# Substitutions in an antibody Fv against tellurite resistance protein TerB

Target, TerB (residues unprefixed): MILEFYQNIGKLFYAIAAADKKVHPTELSKLKGLVKEKWLDVDLTENDESKDAAKHIEIVFDRLKNKALDAETCFEDFLTFKKNHPSLFTADVKMLIMKTANGIATSFSGLNKSELIMLAKLDIELKN

Starting Fv (heavy chain H: and light chain L:, each numbered sequentially): VH: QITLKESGPTLVKPTQTLTLTCTFSGFPVILSTDVVSWIRQPPGKALEWLASITSKDNKYYNPSLKSRLTVTKDTSKNQVVLTMTNMDPVDTATYYCARIVLFLLDYWGQGTLVTVSS VL: DIQMTQSPSSLSTSVGDRVTITCRASQDINKMLAWYQQKPGKAPKLLIYDADILQSGVASRFSGSGSGTDFTFTISSLQPEDVATYFCQQDFTNVYTFGQGTKLEIK

Here is the predicted structure of the unmutated complex.
């Protein structure tokens, strides 16, 4: 469950970055910084293996980028996962998700239309 | 607990069609990046991937066997079905179903040995 | 199809020894390579993915390295329970292919 949580967070962040079908190196660098700075504090496990689980955000992002998987597919998987595991998505987690998604989307030359649309959809879905 | 179990005939005659069923349980959601796959292993030989099916009914087949393979699913029964036509003694193998998560085969069934002989 | 060439085909060594198995891909597969352990009569068990990432619950004596076409699997100190056949597998394409396997035995 905890590994699966971080894997689906990685799908979401990939979807944001790939919304215009192009992932820029600055978006990956921004994700890595935010995972290191913010996501290690979201410890959903009882032991030190939790920081290894959180790095799966980056691992999944890289796998999906290398596979060039469709952004919408990954976004829908995240929404399906959230719908089936609502207890994992606390107010603090939702806030961190939005901050990270905005950070990724703005890391390359500001927001484009595809990223803006996906961020707006994410904001609506997280409030549910 | 995620589980997968293969069922079907253990003996098939040459030229017959093999039908195997994978019944899975313990996972609440079939994500589109999570798939069910069929893999076989002839006795003492390497594993060979056969087919995969996603939650959105996308299907992938081993190109060397594609003309003989069909994979389908029945979500109401949590089942995935493999059909392989024109069986031959060289198709004698243990057949596994497995779950792919993020392109990794992380949950495997026990496997079922299918023998093809006269 | 991407061919996976694994060596050696069999290996016999002693408890406590370092074990090294290699896998070569017929084309650049980045780090998209997995290692599996299979005991007789059992399904394969995933040990390592992305060439060097240890699967959850797998003992730390197992490790992997490499990228591109050349990959190495290592057991730092062989234990009796490690007697098995080991396979590499590429997932760079949607047509998954496996190495022929390395049968590991204890002298």
């Amino acid at each position: 469950m905890i590994l699966e949580f971080y894997q689906n967070i990685g799908k979401l962040f990939y979807a944001i970055a790939a919304a215009d079908k192009k992932v820029h190196p600055t978006e990956l660098s921004k994700l890595k910084g935010l995972v290191k700075e913010k996501w290690l504090d979201v410890d959903l496990t009882e032991n030190d293996e939790s920081k290894d689980a959180a790095k799966h955000i980056e691992i999944v992002f890289d796998r999906l980028k290398n596979k060039a998987l469709d952004a919408e597919t990954c976004f829908e998987d995240f929404l399906t996962f959230k719908k089936n595991h609502p207890s994992l998505f606390t107010a603090d987690v939702k806030m961190l998700i939005m901050k990270t998604a905005n950070g990724i989307a703005t890391s390359f030359s500001g927001l484009n239309k595809s990223e803006l649309i996906m961020l707006a959809k994410l904001d609506i879905e997280l409030k549910n | 607990q995620i589980t997968l179990k293969e069922s079907g005939p253990t003996l098939v005659k040459p030229t017959q069609t093999l039908t195997l069923t994978c019944t899975f349980s313990g996972f609440p959601v079939i994500l589109s990046t999570d798939v069910v796959s069929w893999i076989r292993q002839p006795p003492g030989k390497a594993l060979e991937w056969l087919a995969s099916i996603t939650s959105k009914d996308n299907k992938y087949y081993n190109p060397s066997l594609k003309s003989r393979l069909t994979v389908t699913k029945d979500t109401s029964k949590n089942q995935v079905v493999l059909t392989m036509t024109n069986m031959d003694p060289v198709d004698t193998a243990t057949y596994y179903c497995a779950r792919i998560v993020l392109f990794l085969l992380d949950y495997w069934g026990q496997g079922t040995l299918v023998t093809v002989s006269s | 199809d991407i061919q996976m060439t694994q060596s050696p085909s069999s290996l016999s060594t002693s408890v406590g020894d370092r074990v090294t198995i290699t896998c070569r891909a017929s084309q650049d597969i980045n780090k998209m390579l997995a290692w599996y352990q299979q005991k007789p009569g059992k399904a394969p068990k995933l040990l390592i993915y992305d060439a060097d990432i240890l699967q959850s619950g797998v003992a730390s004596r197992f490790s992997g390295s490499g990228s591109g076409t050349d990959f190495t699997f290592t057991i730092s100190s062989l234990q009796p329970e490690d007697v098995a056949t080991y396979f590499c597998q590429q997932d760079f394409t949607n047509v998954y292919t496996f190495g022929q396997g390395t049968k590991l035995e204890i002298k």

All structures and binding outcomes below were computed predictions, not measurements.

## H:V29Y

H:V29Y was predicted to benefit binding, and the variant became the template. Neither side chain at this CDR-H1 position made a stable target contact, so the effect was presumably indirect. Elsewhere, hydrogen bonds formed between L:S56 and E49 and between L:T93 and K67, while H:T33 lost its bonds to D77 and L:M32 left K67.

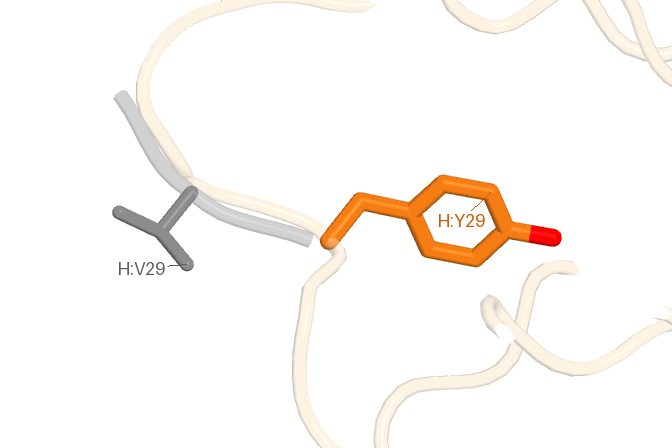
H:V29Y with the old side chain gray and the new one orange; target residues, blue in close-ups, are too distant to appear here. Throughout, dashed lines are the polar contacts of just the one model drawn; only those that persist from model to model count as bonds in the text.

## L:M32L

Computationally, the L:M32L variant bound comparably to the template, which was retained. The CDR-L1 methionine lay against D62 and R63, whereas leucine lay against N66, apparently an even exchange of packing.

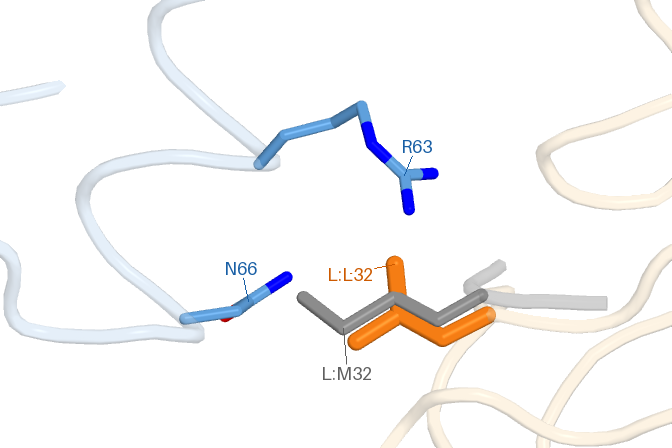
L:M32L with target R63 and N66.

## H:S32T

On this prediction, H:S32T made binding no different, and serine stayed. Threonine kept the hydroxyl group and preserved this CDR-H1 residue's side-chain and backbone hydrogen bonds to D77. Its added packing against T73, and that of H:I30 against N84, brought no evident advantage.

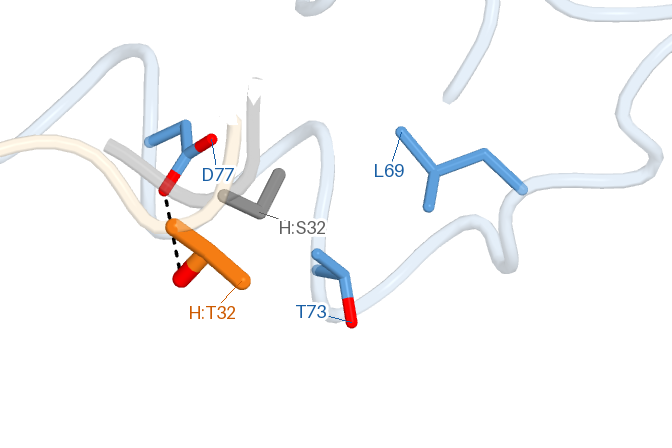
H:S32T with target L69, T73 and D77.

## H:T33E

The model suggested that H:T33E severely hindered recognition, and it was discarded. In CDR-H1, threonine had rested against K11 and hydrogen-bonded to it. The variant could not be placed reliably, leaving its contacts unknown. Although glutamate could in principle pair with K11, its length and the like charge of nearby D77 may have made it a poor fit.

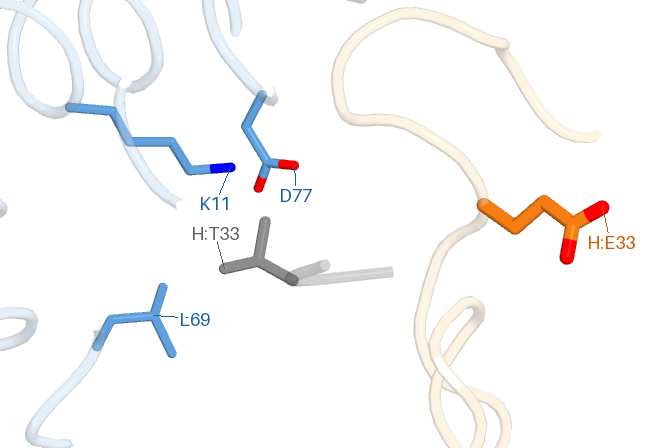
H:T33E overlaid on the template's pose, with target K11, L69 and D77.

## H:Y29L/L:N94D

H:Y29L/L:N94D was expected to strengthen the complex, and both substitutions entered the template. H:29 remained out of contact, and in CDR-L3 the aspartate gave up the asparagine's marginal contact with K67. New packing joined H:I30 to N84 and H:L102 to K11, L:M32 shifted from R63 to K67, and L:T93 lost its backbone bond to K67. A negative charge near K67 may have helped, but neither substitution was tested alone.

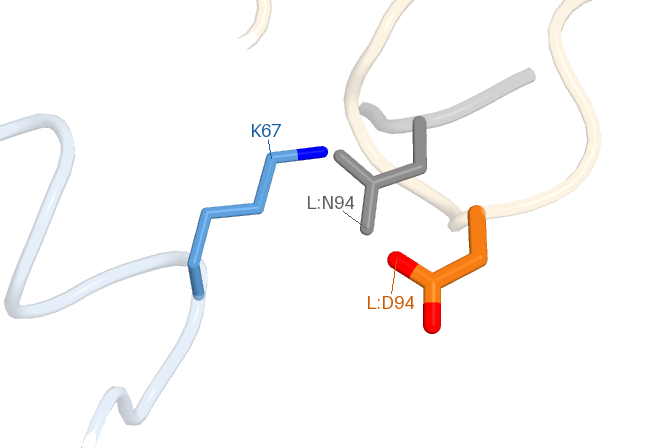
L:N94D with target K67.

## L:Y96Q

For predicted binding, L:Y96Q was harmful, so tyrosine was kept. Neither residue at this CDR-L3 position consistently touched the target, and the contacts did not explain the loss. The aromatic ring may have supported the binding loops from within the Fv.

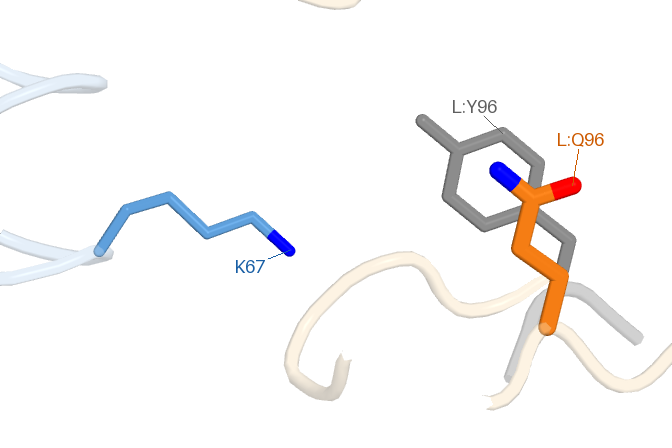
L:Y96Q with target K67.

## L:I53V/L:F92Q

In the computation, the L:I53V/L:F92Q variant bound about as well as the template and was not adopted. The smaller valine in CDR-L2 still reached I59. In CDR-L3, glutamine replaced a glancing contact with K67 by a hydrogen bond to N66, while L:M32 lost its packing against K67. These changes may have been minor or may have cancelled out.

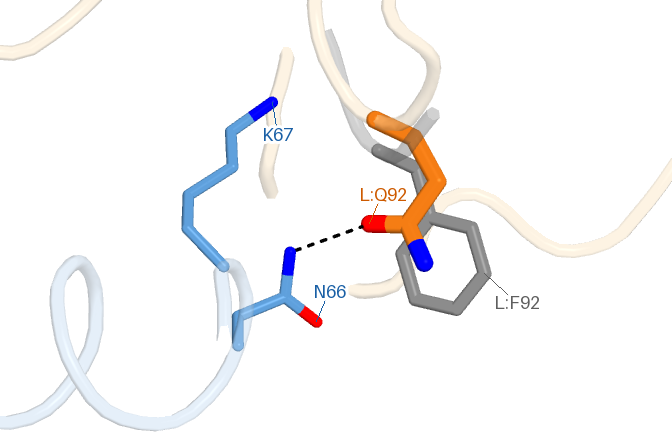
L:F92Q with target N66 and K67.

## H:F103Q

As modelled, H:F103Q made binding weaker and was rejected. Glutamine in CDR-H3 still lay against K67, as phenylalanine had, but neighbouring H:L102 lost contact with K11. A polar amide was probably a poorer partner than the ring for the hydrocarbon portion of K67.

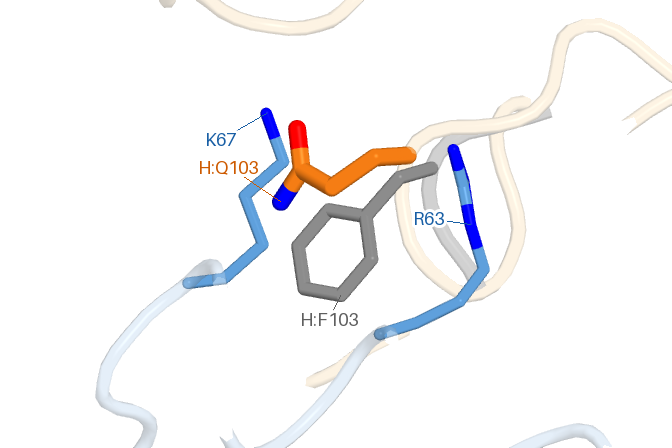
H:F103Q with target R63 and K67.

## L:I53L/L:F92Y

The model indicated that L:I53L/L:F92Y did not affect recognition, and the template stood. Leucine preserved the I59 contact. Where phenylalanine had only grazed K67, tyrosine formed a backbone hydrogen bond to it and packed against N66. The loss of packing between H:I30 and N84 and between L:M32 and K67 may have offset these gains.

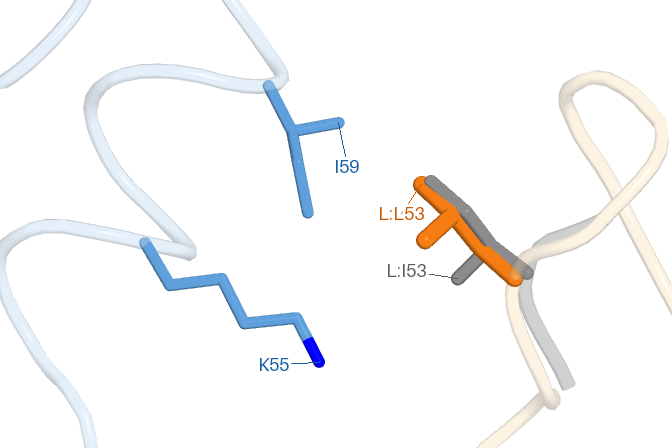
L:I53L with target K55 and I59.

## H:L102W

H:L102W was expected to weaken the complex greatly and was dropped. The CDR-H3 leucine sat among Q7, K11 and V60, with a backbone hydrogen bond to R63. Tryptophan kept these contacts and added L64, and H:F103 gained R63. H:I30 lost N84, while H:D34 moved away from the like-charged E4. The contacts alone did not account for so large a penalty, but the bulky indole may have strained the fit against the target helices.

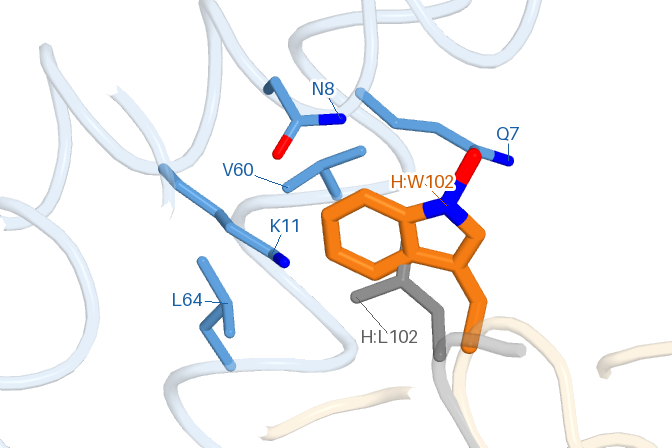
H:L102W with target Q7, N8, K11, V60 and L64.

## H:F103L

H:F103L was detrimental to predicted binding, and phenylalanine remained. Leucine lost the packing against K67 and only brushed R63. A hydrogen bond gained between H:T33 and D77 apparently did not compensate in this template.

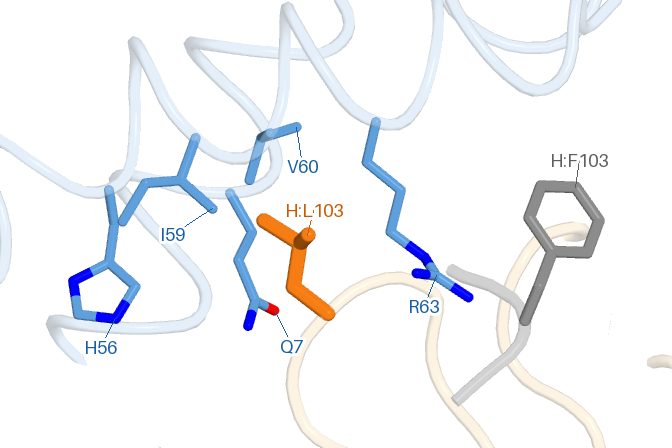
H:F103L with target Q7, H56, I59, V60 and R63.

## H:T33V

Computationally, the H:T33V variant bound less well than the template and was set aside. Valine made a backbone hydrogen bond to D77 but lost threonine's hydrogen bond and packing with K11. Because the two side chains are similar in size, this pointed to a role for the hydroxyl. Together with H:T33E, it suggested a preference for a small, neutral, polar residue.

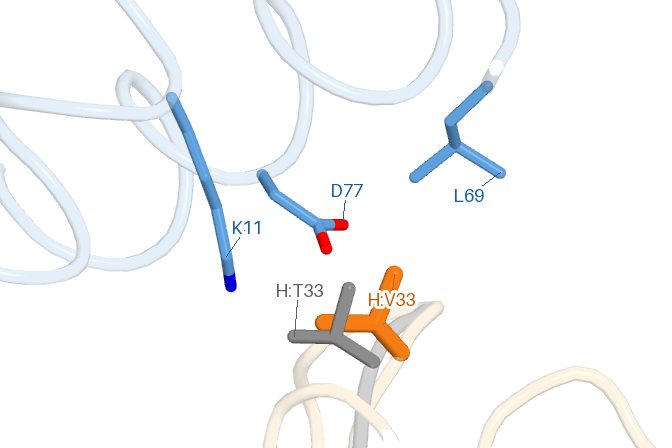
H:T33V with target K11, L69 and D77.

## H:V35G

On this prediction, H:V35G made binding much stronger, and the variant became the template. Neither residue at this CDR-H1 position engaged the target. Elsewhere, H:F103 gained packing against L69 and L:M32 against R63, while H:L102 lost K11. Removing the branched side chain may have given the neighbouring loops room to settle onto the target.

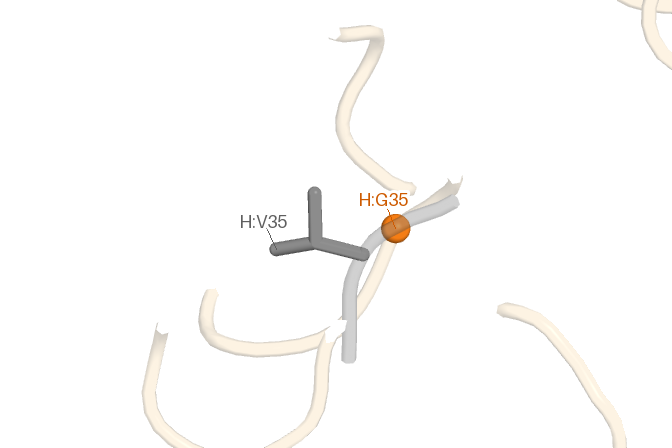
H:V35G, with no target residue near enough to be drawn.

## H:F103L with H:G35 present

The model suggested that H:F103L left recognition essentially unaffected in this template, and it was not adopted. Leucine now kept the ring's packing against K67 and L69 and added a backbone hydrogen bond to R63. H:T33 lost its backbone bond to D77, and L:M32 left R63. The contrast with the earlier H:F103L variant implied that H:G35 allowed a smaller hydrophobic side chain to reach this patch.

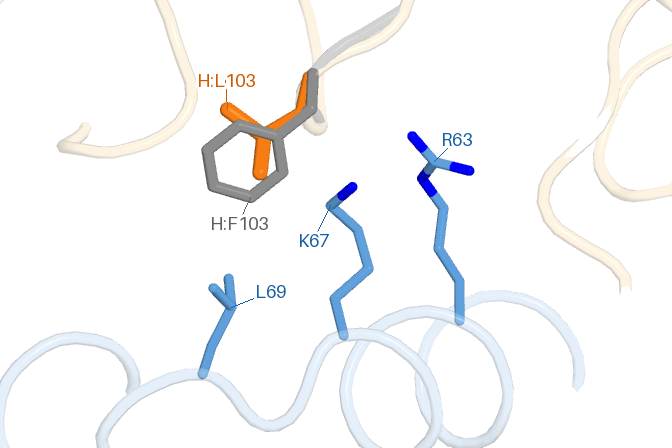
H:F103L with target R63, K67 and L69.

## H:S32Y

H:S32Y was expected to leave the strength of the complex unchanged, so serine was retained. Tyrosine kept the backbone hydrogen bond to D77 and traded the side-chain bond for packing against T73. H:T33 gained a bond to D77, possibly compensating, while H:I30 lost contact with T80.

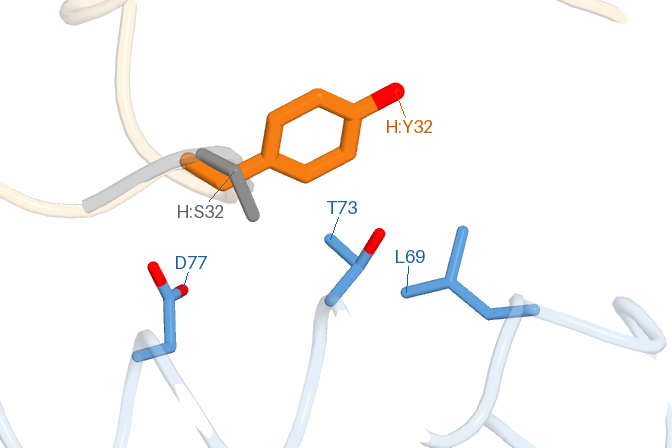
H:S32Y with target L69, T73 and D77.

## H:S32K

For predicted binding, H:S32K was inconsequential, and the template was kept. Lysine lost serine's side-chain bond to D77 but retained the backbone bond, packed against T73, E76 and D77, and formed a salt bridge with E76. H:T33 gained a bond to D77, and H:L102 regained K11. The salt bridge may have done little more than repay the cost of desolvating its charges.

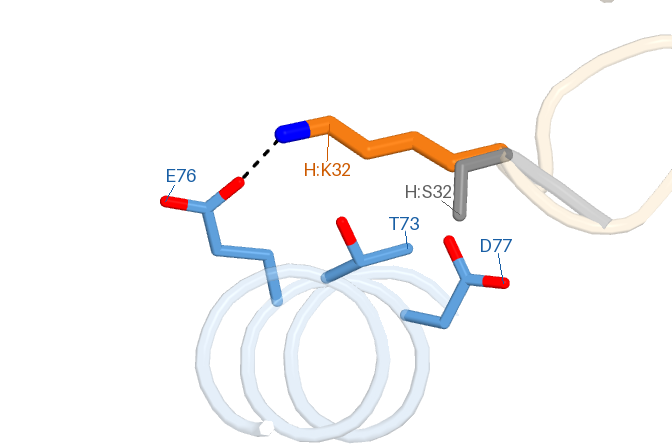
H:S32K with target T73, E76 and D77.

## H:V29L/H:V35G/L:N94D

The best design carried H:V29L/H:V35G/L:N94D relative to the starting Fv. It was predicted to bind far better than the start, with a confidently modelled interface.

Final sequence: VH: QITLKESGPTLVKPTQTLTLTCTFSGFPLILSTDGVSWIRQPPGKALEWLASITSKDNKYYNPSLKSRLTVTKDTSKNQVVLTMTNMDPVDTATYYCARIVLFLLDYWGQGTLVTVSS VL: DIQMTQSPSSLSTSVGDRVTITCRASQDINKMLAWYQQKPGKAPKLLIYDADILQSGVASRFSGSGSGTDFTFTISSLQPEDVATYFCQQDFTDVYTFGQGTKLEIK

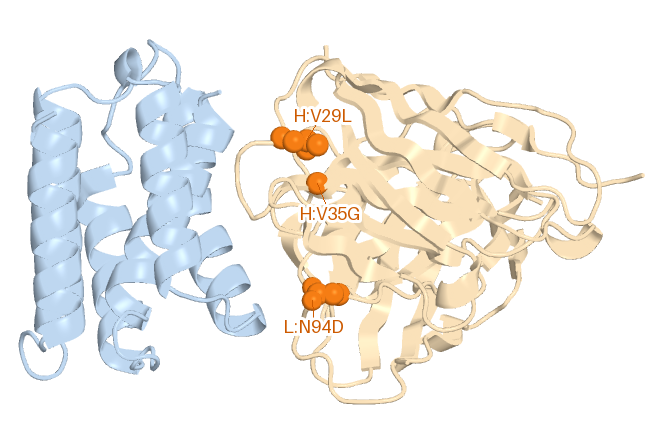
The final complex, with TerB pale blue, the Fv pale orange and side chains that differ from the start as orange spheres.

## What the predictions favored

In the final model, CDR-H1 packed against T80, F81 and N84 through the aliphatic H:I30 and H:L31, and hydrogen-bonded to D77 and K11 through H:S32 and H:T33. The predictions favored threonine at H:33 over valine and especially glutamate. H:32 accepted serine, threonine, tyrosine or lysine, all of which kept the backbone bond to D77.

In CDR-H3, the predictions favored leucine over bulky tryptophan at H:102, against Q7 and V60. At H:103, facing K67 and L69, they favored a hydrophobic residue: phenylalanine, or leucine once H:G35 was present.

The light chain met R63 with the acidic L:D50 and L:D91, H56 with L:Y49, and N66 with L:N30, although none of these was varied. Conservative hydrophobic exchanges were tolerated at L:32 and, alongside L:92 substitutions, at L:53.

Every predicted gain came from positions with little or no direct target contact, most clearly glycine at H:35, and tyrosine at L:96 was also worth keeping. Overall, the predictions favored preserving the contact residues and adjusting their surroundings, while avoiding negative charge at H:33, excess bulk at H:102 and a polar amide at H:103.